Side-chain edits to a minibinder against pyridoxal kinase

The binder covered a surface made of loops on pyridoxal kinase from Coriobacteriia, an enzyme that phosphorylates vitamin B6. These loops presented aromatic and aliphatic side chains, a short alanine-glycine stretch, and polar groups available for hydrogen bonding. The binder was a helical protein of 74 residues. All structures described here, and every gain, loss or lack of change, were estimated by computation and not measured.

Target sequence: MKNIQQLLLINDMCGYGKVALSAMLPVLSHMGYRIHNLPTALVSDTLNYPKFYIHDTTEYVRESLAIWEDLGFEFDAISTGFIVTEEEARIISDFCHRRAKTGTKVFVDPIMADNGKLYAGVPESTIGLMRSLVECADCAVPNYTEACLLTETSMESELTSEAARALVDAVRDLGAKSVVITSCKVEGADVIVGFDHTTGEYFTVPINMLPVYFPGTGDTFSSVLLGRVMHGWSLERASADAARVVRELIARNADQEDKSAGMPIEACLDVIDGE

Starting binder sequence: MSIIEELLEQAKDEDPEEVRELLDESAEENLEEMEKMGLDPDSEEIKERALEKAAFMFALHLGVYQKLVGKKKQ

Folding the sequences together gives this model.
């Protein structure tokens, strides 16, 4: 069958280590997708080593998207992650809006904030640029902080179930068809909350946090989520499976001496097959 | 000149006290993550890495990263 789905990943490219494109590629390739890449920056490593270098790819992004449109390249889905500059964000948002109108599914991780604040140095105008991406999203995947900033919702240390649903609905009101909000604390539990427009159902997925950190767990989560949804899974099932895969990768590798390189994804792809 | 002083020079339009506060908060978050990766948060080297990462990421988000790294190489 020649129905191999083609996915465009818009994220930074890490040279050494498994974050961003370097984490997502092996996951989605293992799932049987044809992967195309648009690097939003070239990054020498995971930024968790004593030295690193970041190369601005704004011109590459602009020229590549223009060439791809001229050549008539099409994608079944686009996934956006880290976008470095405001110029990149405008270019990528315009592209995503055009492709959404022609039936391309758009998955947006509106990376800009965590722990109650925009990342240091991120201009406030970035919130509006991320709203623009979310507006055309088939699925928006903000963390709790990002969801609150996008929707102008006051942040709380934990939420009631009603407040969590209201936040999901507020993100939907921005234009996102489906919503996954990560890093929520609802009635004392760490959870993912969301809405799946294909089923019309809200969902909550309990999360058991491990006291071990690897760079790239968010990218890995997003790649599994994307891959399962494009294979026809409900968003709830895909979210639960993405959380399971990340947790198993962490647990399996918790004793790894050099965690700065991220998880050894290529060696552990069987975790994806386990469901 | 320290990395913070270089950053403040490149970020003249920002309130320097606010920048320092944001960098300190970001560095502490970096340190917490590094501890969960198994690095020693009491190590001066690890503390310096946490702060340097915060400064370079701040510069990247502000749009002055290339100027910052270019000045350090001259």
């Amino acid at each position: 069958m020649k129905n191999i789905q083609q996915l465009l990943l818009i994220n930074d490219m890490c040279g050494y280590g498994k974050v961003a494109l370097s984490a997502m590629l092996p996951v989605l390739s293992h799932m049987g997708y044809r992967i195309h890449n648009l690097p939003t920056a070239l990054v020498s490593d995971t930024l968790n080593y004593p030295k690193f270098y970041i190369h601005d790819t704004t011109e590459y992004v602009r020229e590549s998207l223009a060439i791809w449109e001229d050549l008539g390249f099409e994608f079944d889905a686009i996934s956006t992650g880290f976008i470095v500059t405001e110029e990149e964000a405008r270019i990528i948002s315009d592209f995503c809006h055009r492709r959404a109108k022609t039936g391309t599914k758009v998955f947006v991780d509106p990376i800009m904030a965590d722990n109650g604040k925009l990342y240091a140095g991120v201009p406030e105008s970035t919130i509006g640029l991320m709203r623009s991406l979310v507006e055309c999203a088939d699925c928006a995947v903000p963390n709790y902080t990002e969801a609150c900033l996008l929707t102008e919702t006051s942040m709380e240390s934990e939420l009631t179930s009603e407040a969590a649903r209201a936040l999901v609905d507020a993100v939907r009101d921005l234009g996102a068809k489906s919503v996954v909000i990560t890093s929520c604390k609802v009635e004392g539990a760490d959870v993912i909350v969301g809405f799946d427009h294909t089923t019309g159902e809200y969902f909550t997925v309990p999360i058991n946090m491990l006291p071990v950190y690897f760079p790239g767990t968010g990218d890995t989560f997003s790649s599994v989520l994307l891959g399962r949804v494009m294979h026809g899974w409900s968003l709830e099932r895909a979210s639960a499976d993405a959380a399971r895969v990340v947790r198993e990768l962490i647990a399996r590798n918790a004793d790894q001496e050099d965690k700065s390189a991220g998880m050894p994804i290529e060696a552990c792809l069987d975790v994806i097959d386990g469901e | 000149m320290s990395i913070i002083e270089e950053l403040l020079e490149q970020a003249k339009d920002e309130d320097p006290e606010e920048v320092r506060e944001l960098l300190d908060e970001s560095a502490e978050e970096n340190l917490e993550e590094m501890e969960k990766m198994g690095l020693d948060p009491d190590s001066e080297e690890i503390k310096e890495r946490a702060l340097e990462k915060a400064a370079f990421m701040f510069a990247l988000h502000l749009g002055v990263y290339q100027k910052l790294v270019g000045k350090k190489k001259q």

At the start, binder helix 2 lay against target Asn115, Lys117 and the region around Tyr213. Helix 3 ran from target Leu47 and Asn48 to Phe82, Val84 and the loop from Ala120 to Val122, while helix 4 met target Tyr53 and Ile54. Each trial was made on the current lead, meaning the best design up to that point, and was compared with it.

Trial 1 made the edit Leu62Ser in helix 3, and the predicted effect was positive. The leucine had only grazed target Gly121, whereas the serine settled against it, with a hydrogen bond between the two backbones. Because that bond did not involve the hydroxyl, the smaller side chain may simply have let the main chains approach. Binder Phe56 also gained contact with target Leu47 and Ile54, while binder Gln66 lost its hydrogen bond to the Ile54 backbone. The edit was carried forward.

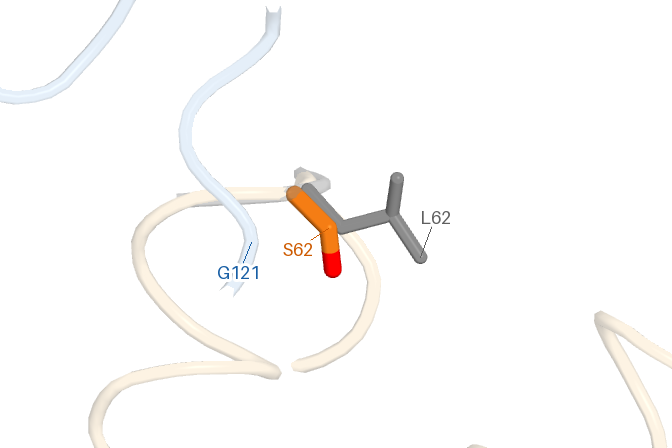
Leu62Ser beside target Gly121, with the old side chain in gray, the new one in orange and the target in blue. Each close-up shows one of several predicted models, with close polar atoms joined by dashes; only those that persist from model to model count as bonds in the text.

Trial 2, Met57Ile in helix 3, had a negative predicted effect. Either side chain rested against target Leu47, but with isoleucine the neighbouring binder Phe56 lost its own contact with that leucine. Flexible, unbranched methionine may have shared this space more easily than a residue that branches next to the backbone. Met57 stayed.

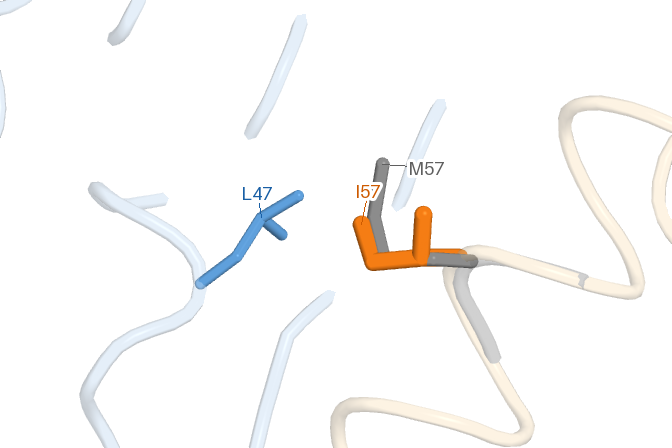
Met57Ile beside target Leu47.

For His61Phe, in trial 3, the predicted effect was neutral. This helix 3 histidine had lain against target Phe82, Gly121 and Val122, and phenylalanine kept those partners while also reaching Tyr119. The site appeared to accept either ring, with no evident need for the polar nitrogens of histidine. The current lead was unchanged.

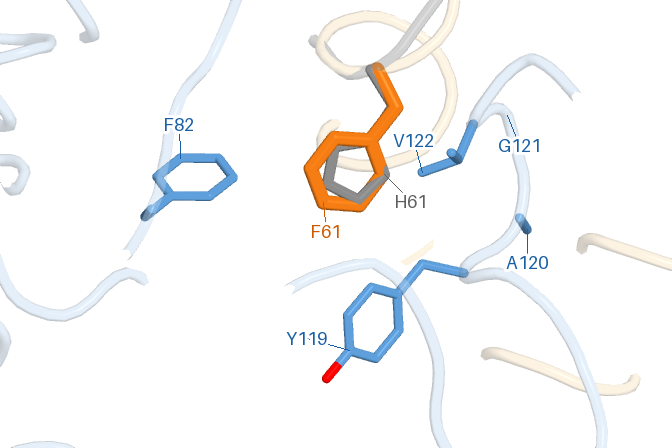
His61Phe among target Phe82, Tyr119, Ala120, Gly121 and Val122.

Trial 4 combined Glu33Ile + Phe58Met + Leu60Tyr + Tyr65Phe, and the predicted effect was strongly negative. In the current lead, binder Glu33 touched target Tyr213, Phe58 covered target Ala120 and Gly121, and Leu60 sat among target Ile54, Phe82 and Val84. Binder Tyr65 lay against Ile54 and hydrogen bonded to its backbone. The variant could not be placed reliably on the target, so its contacts were unknown. Crowding at position 60 and loss of the Tyr65 hydroxyl were plausible costs, but no single edit could be blamed, and none was kept.

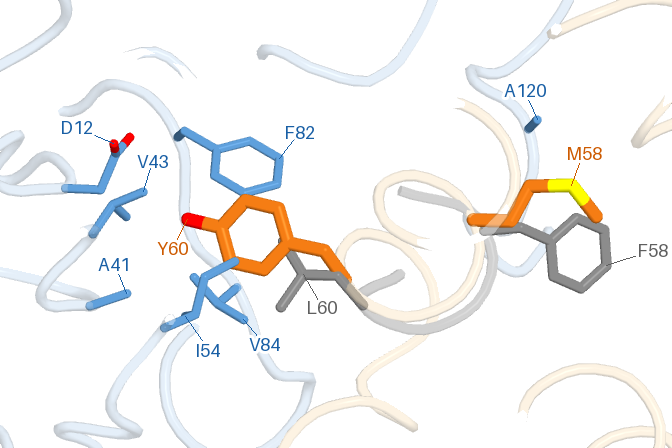
Leu60Tyr and Phe58Met with target Asp12, Ala41, Val43, Ile54, Phe82, Val84 and Ala120.

Trial 5 combined Gln10Leu + Ser26Gln + Met34Tyr + His61Phe, with a positive predicted effect. In helix 2, Ser26 had hardly reached target Ala120, but the longer glutamine lay against it and hydrogen bonded to its backbone. Binder Tyr34 met target Asn48, where methionine had made no lasting contact. Phe61 again added target Tyr119, and position 10 in helix 1 stayed out of the interface. Elsewhere, binder Glu25 gained contact with target Lys117 and binder Glu29 gained packing and a hydrogen bond with target Asn115, while Phe56 let go of target Leu47 and Ile54.

Since His61Phe alone had been neutral, the added reach of helix 2 was a reasonable explanation, although no trial separated the other edits. All four were carried forward.

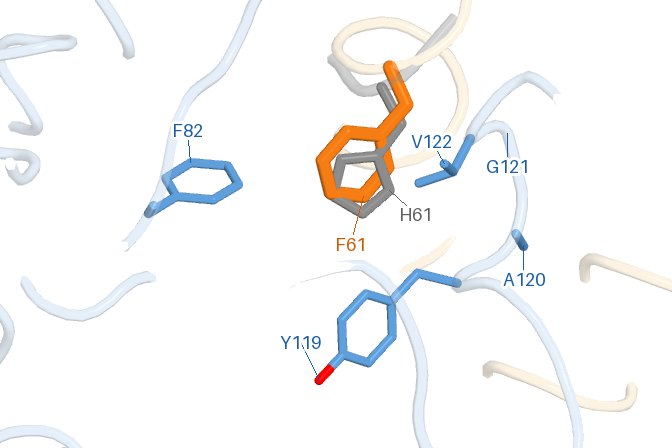
His61Phe, one of this trial's edits, with target Phe82, Tyr119, Ala120, Gly121 and Val122.

In trial 6, Val69Tyr in helix 4 gave a negative predicted effect. Valine had rested against target Tyr53, but the tyrosine found no stable partner on the target, and binder Glu25 also lost its packing against target Lys117. The large ring probably could not occupy the spot that suited compact valine. The edit was dropped.

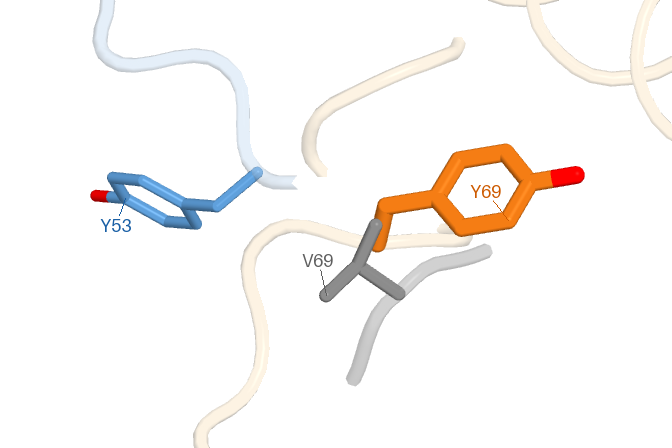
Val69Tyr with target Tyr53.

Lys36Met in helix 2 was trial 7, and its predicted effect was neutral. Methionine kept the lysine's contacts with target Val212 and Tyr213, including the main-chain hydrogen bond to Tyr213, and added Pro211. The packing of binder Glu25 against target Lys117 was lost. The lysine's charge seemed dispensable at a site that relied on backbone pairing and nonpolar contact. Lys36 remained in the current lead.

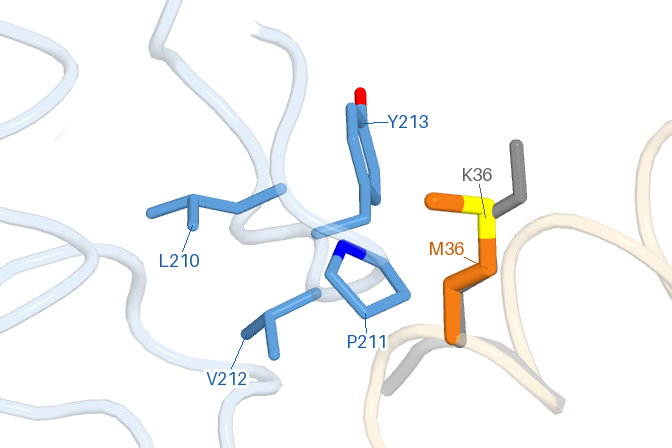
Lys36Met alongside target Leu210, Pro211, Val212 and Tyr213.

Trial 8 introduced Val69Phe, for which the predicted effect was negative. As with tyrosine, position 69 lost its contact with target Tyr53, and binder Glu25 no longer packed against target Lys117. Phenylalanine has no hydroxyl, so the shared result pointed to the size or shape of the ring as the likely problem. Val69 was retained.

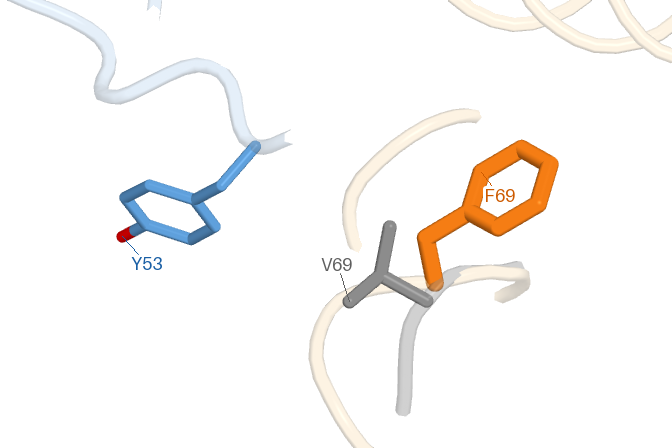
Val69Phe with target Tyr53.

The edit in trial 9, Glu29Thr in helix 2, was neutral in its predicted effect. Glutamate had packed against and hydrogen bonded to target Asn115 and formed a salt bridge with target Lys117, while the short, uncharged threonine only brushed Asn115. The lost contacts did not account for the unchanged outcome, though polar pairs often contribute little when water competes for them. The current lead kept Glu29.

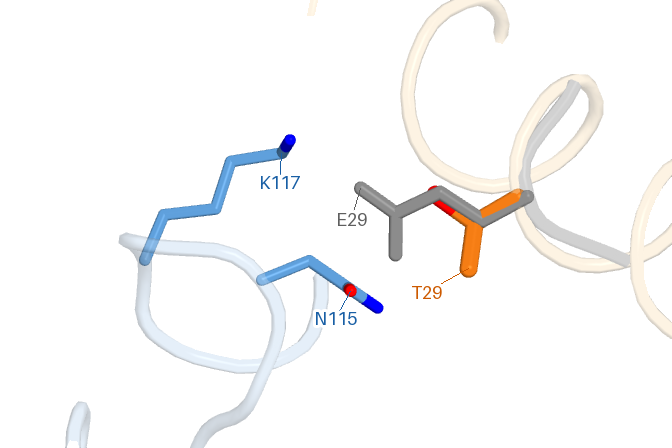
Glu29Thr with target Asn115 and Lys117.

With Lys36Tyr, trial 10 produced a neutral predicted effect. Like methionine, tyrosine preserved the backbone hydrogen bond to target Tyr213 and lay along Pro211, Val212 and Tyr213. Binder Tyr34 gained a hydrogen bond to target Asn48, and Glu25 lost its packing against target Lys117. Three quite different side chains had now fared alike, suggesting that the backbone pairing mattered more than the group attached to it. The edit was not adopted.

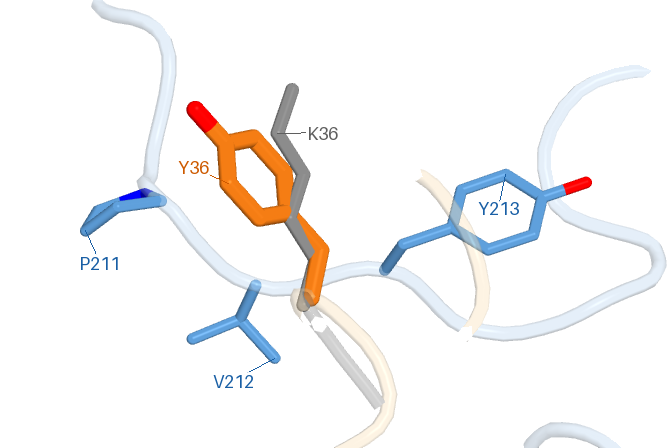
Lys36Tyr alongside target Pro211, Val212 and Tyr213.

Trial 11 placed Phe58Pro in helix 3, and the predicted effect was strongly negative. The phenylalanine ring had covered target Ala120 and Gly121, small residues that let a flat side chain lie close to the backbone. With proline, no dependable binding arrangement emerged. Proline both removes the ring and interrupts helical hydrogen bonding, so either could have been responsible. Phe58 stayed.

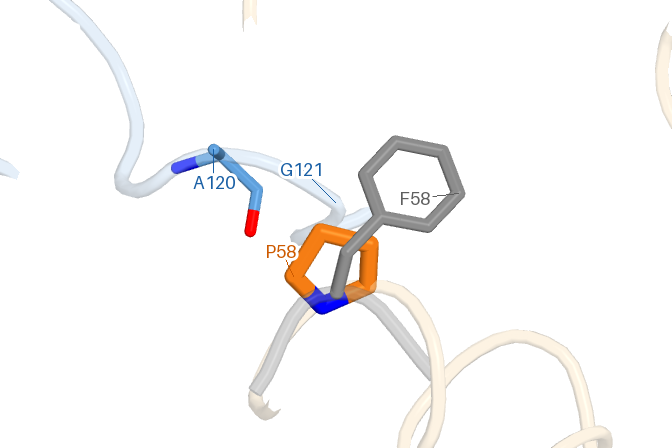
Phe58Pro with target Ala120 and Gly121.

Trial 12 placed Leu23Val in helix 2, and the predicted effect was positive. Neither residue made lasting contact with the target. Elsewhere, binder Tyr34 gained a hydrogen bond to target Asn48 and binder Gln66 gained one to target Tyr53, while Lys36 lost touch with target Val212 and Phe61 with target Tyr119. The smaller side chain may have shifted how the binder's helices sat together, but the contacts gave no direct explanation. This variant became the current lead.

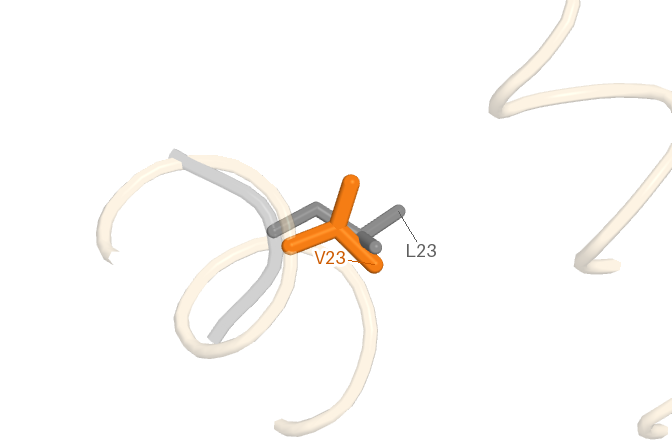
Leu23Val in the binder, with no target residue near enough to be drawn.

In trial 13, Val69Tyr was applied to this new lead, with a strongly negative predicted effect. Position 69 again lost target Tyr53, and this time the hydrogen bond from binder Gln66 to Tyr53 went too, which may explain the larger penalty. Binder Phe56 gained contact with target Leu47 and Ile54, and binder Leu60 with target Phe82, but these evidently did not compensate. The edit was discarded.

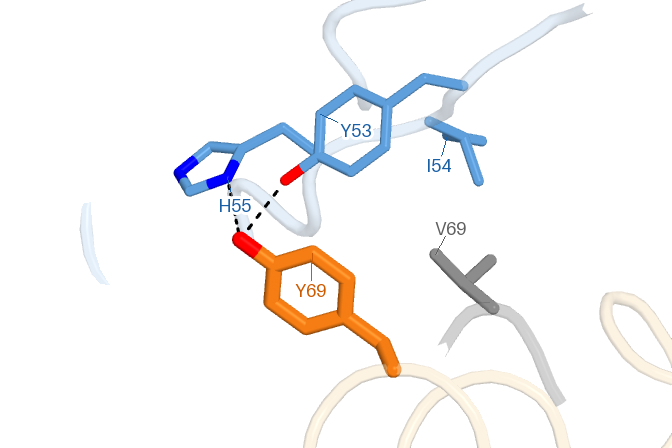
Val69Tyr with target Tyr53, Ile54 and His55, showing the old binder laid onto the new pose.

Trial 14 brought together Gln26Lys + Lys36Leu + Met37Ser + Phe58Leu, and their predicted effect was strongly negative. Beforehand, binder Gln26 and Lys36 had hydrogen bonded to the backbones of target Ala120 and Tyr213, respectively. Met37 had reached across target Tyr213, Pro215, Lys259 and Ser260, and Phe58 had covered target Ala120 and Gly121. The variant's position on the target was too uncertain to assign contacts. Serine could hardly have matched the reach of methionine, nor leucine the flat face of phenylalanine, but the individual costs were unresolved. The current lead stood.

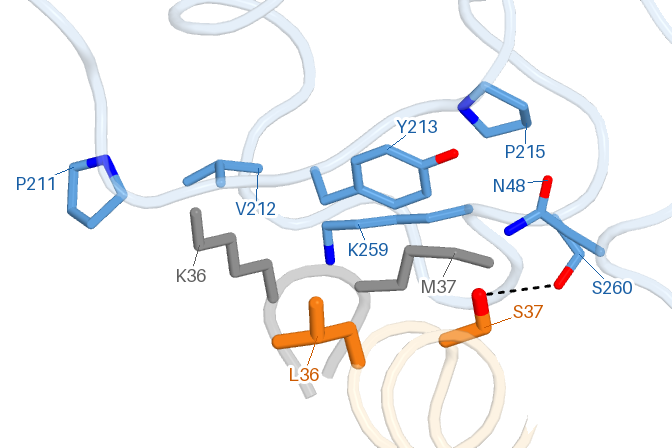
Met37Ser and Lys36Leu with target Asn48, Pro211, Val212, Tyr213, Pro215, Lys259 and Ser260.

For Glu25Lys + Lys36Val + Phe56Leu + Phe58Ile, in trial 15, the predicted effect was strongly negative. The original binder residues had met target Lys117, Tyr213, Phe52 and the Ala120-Gly121 pair, respectively, and the edited binder gave no trustworthy model of the complex. A lysine facing target Lys117 could have been repelled, and valine and isoleucine are less suited to helices than the residues they replaced. Every variant that could not be placed had lost Phe58, which was suggestive, although only the proline edit changed it alone. None of these edits was kept.

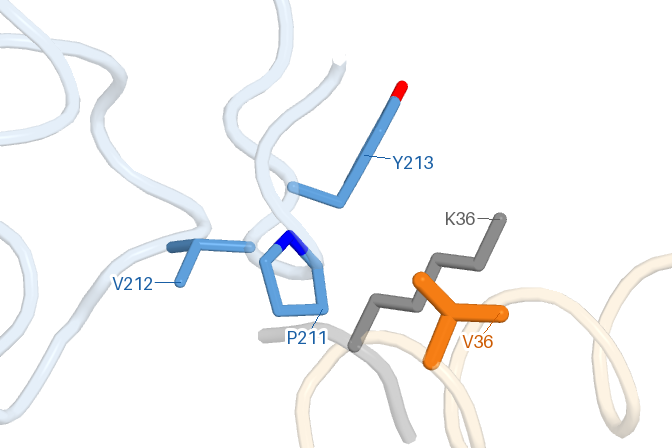
Lys36Val alongside target Pro211, Val212 and Tyr213.

The best design overall came from trial 12 and carried Gln10Leu + Leu23Val + Ser26Gln + Met34Tyr + His61Phe + Leu62Ser. Relative to the start, the combined predicted effect was strongly positive, and the interface was modelled with confidence.

Final binder sequence: MSIIEELLELAKDEDPEEVRELVDEQAEENLEEYEKMGLDPDSEEIKERALEKAAFMFALFSGVYQKLVGKKKQ

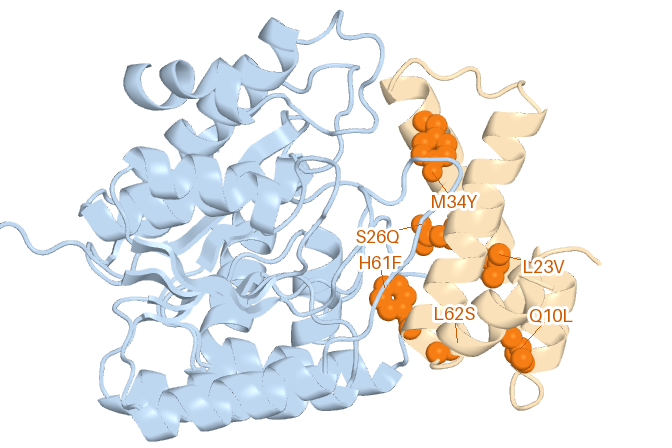
The whole final complex, with the target in pale blue, the binder in pale orange and the side chains that differ from the start as orange spheres.

Taken together, the predictions favored a binder with a largely hydrophobic helix 3, flanked by hydrogen bonds to the backbone of the target's loops. In the favored design, binder Phe58 lay over target Ala120 and Gly121, Met57 against target Leu47, Phe56 against target Phe52 and Leu60 against target Ile54 and Val84. Position 61 accepted either histidine or phenylalanine, and position 62 did better with small serine than with leucine. Binder Arg49 and Lys53, which were never edited, hydrogen bonded to target Asn48. On helix 4, the predictions favored compact Val69 against target Tyr53, with binder Tyr65 and Gln66 hydrogen bonding to the same loop.

On helix 2, they favored valine at position 23, away from the interface, and the set of edits that included Gln26 and Tyr34, side chains able to reach and hydrogen bond with target Ala120 and Asn48. Binder position 36 tolerated lysine, methionine or tyrosine, each keeping the backbone bond to target Tyr213 beside the long side chain of Met37, and position 29 tolerated the loss of its salt bridge. The predictions disfavored aromatic rings at binder position 69, isoleucine at 57, proline at 58, and every combination tried that replaced Phe58 along with other interface residues.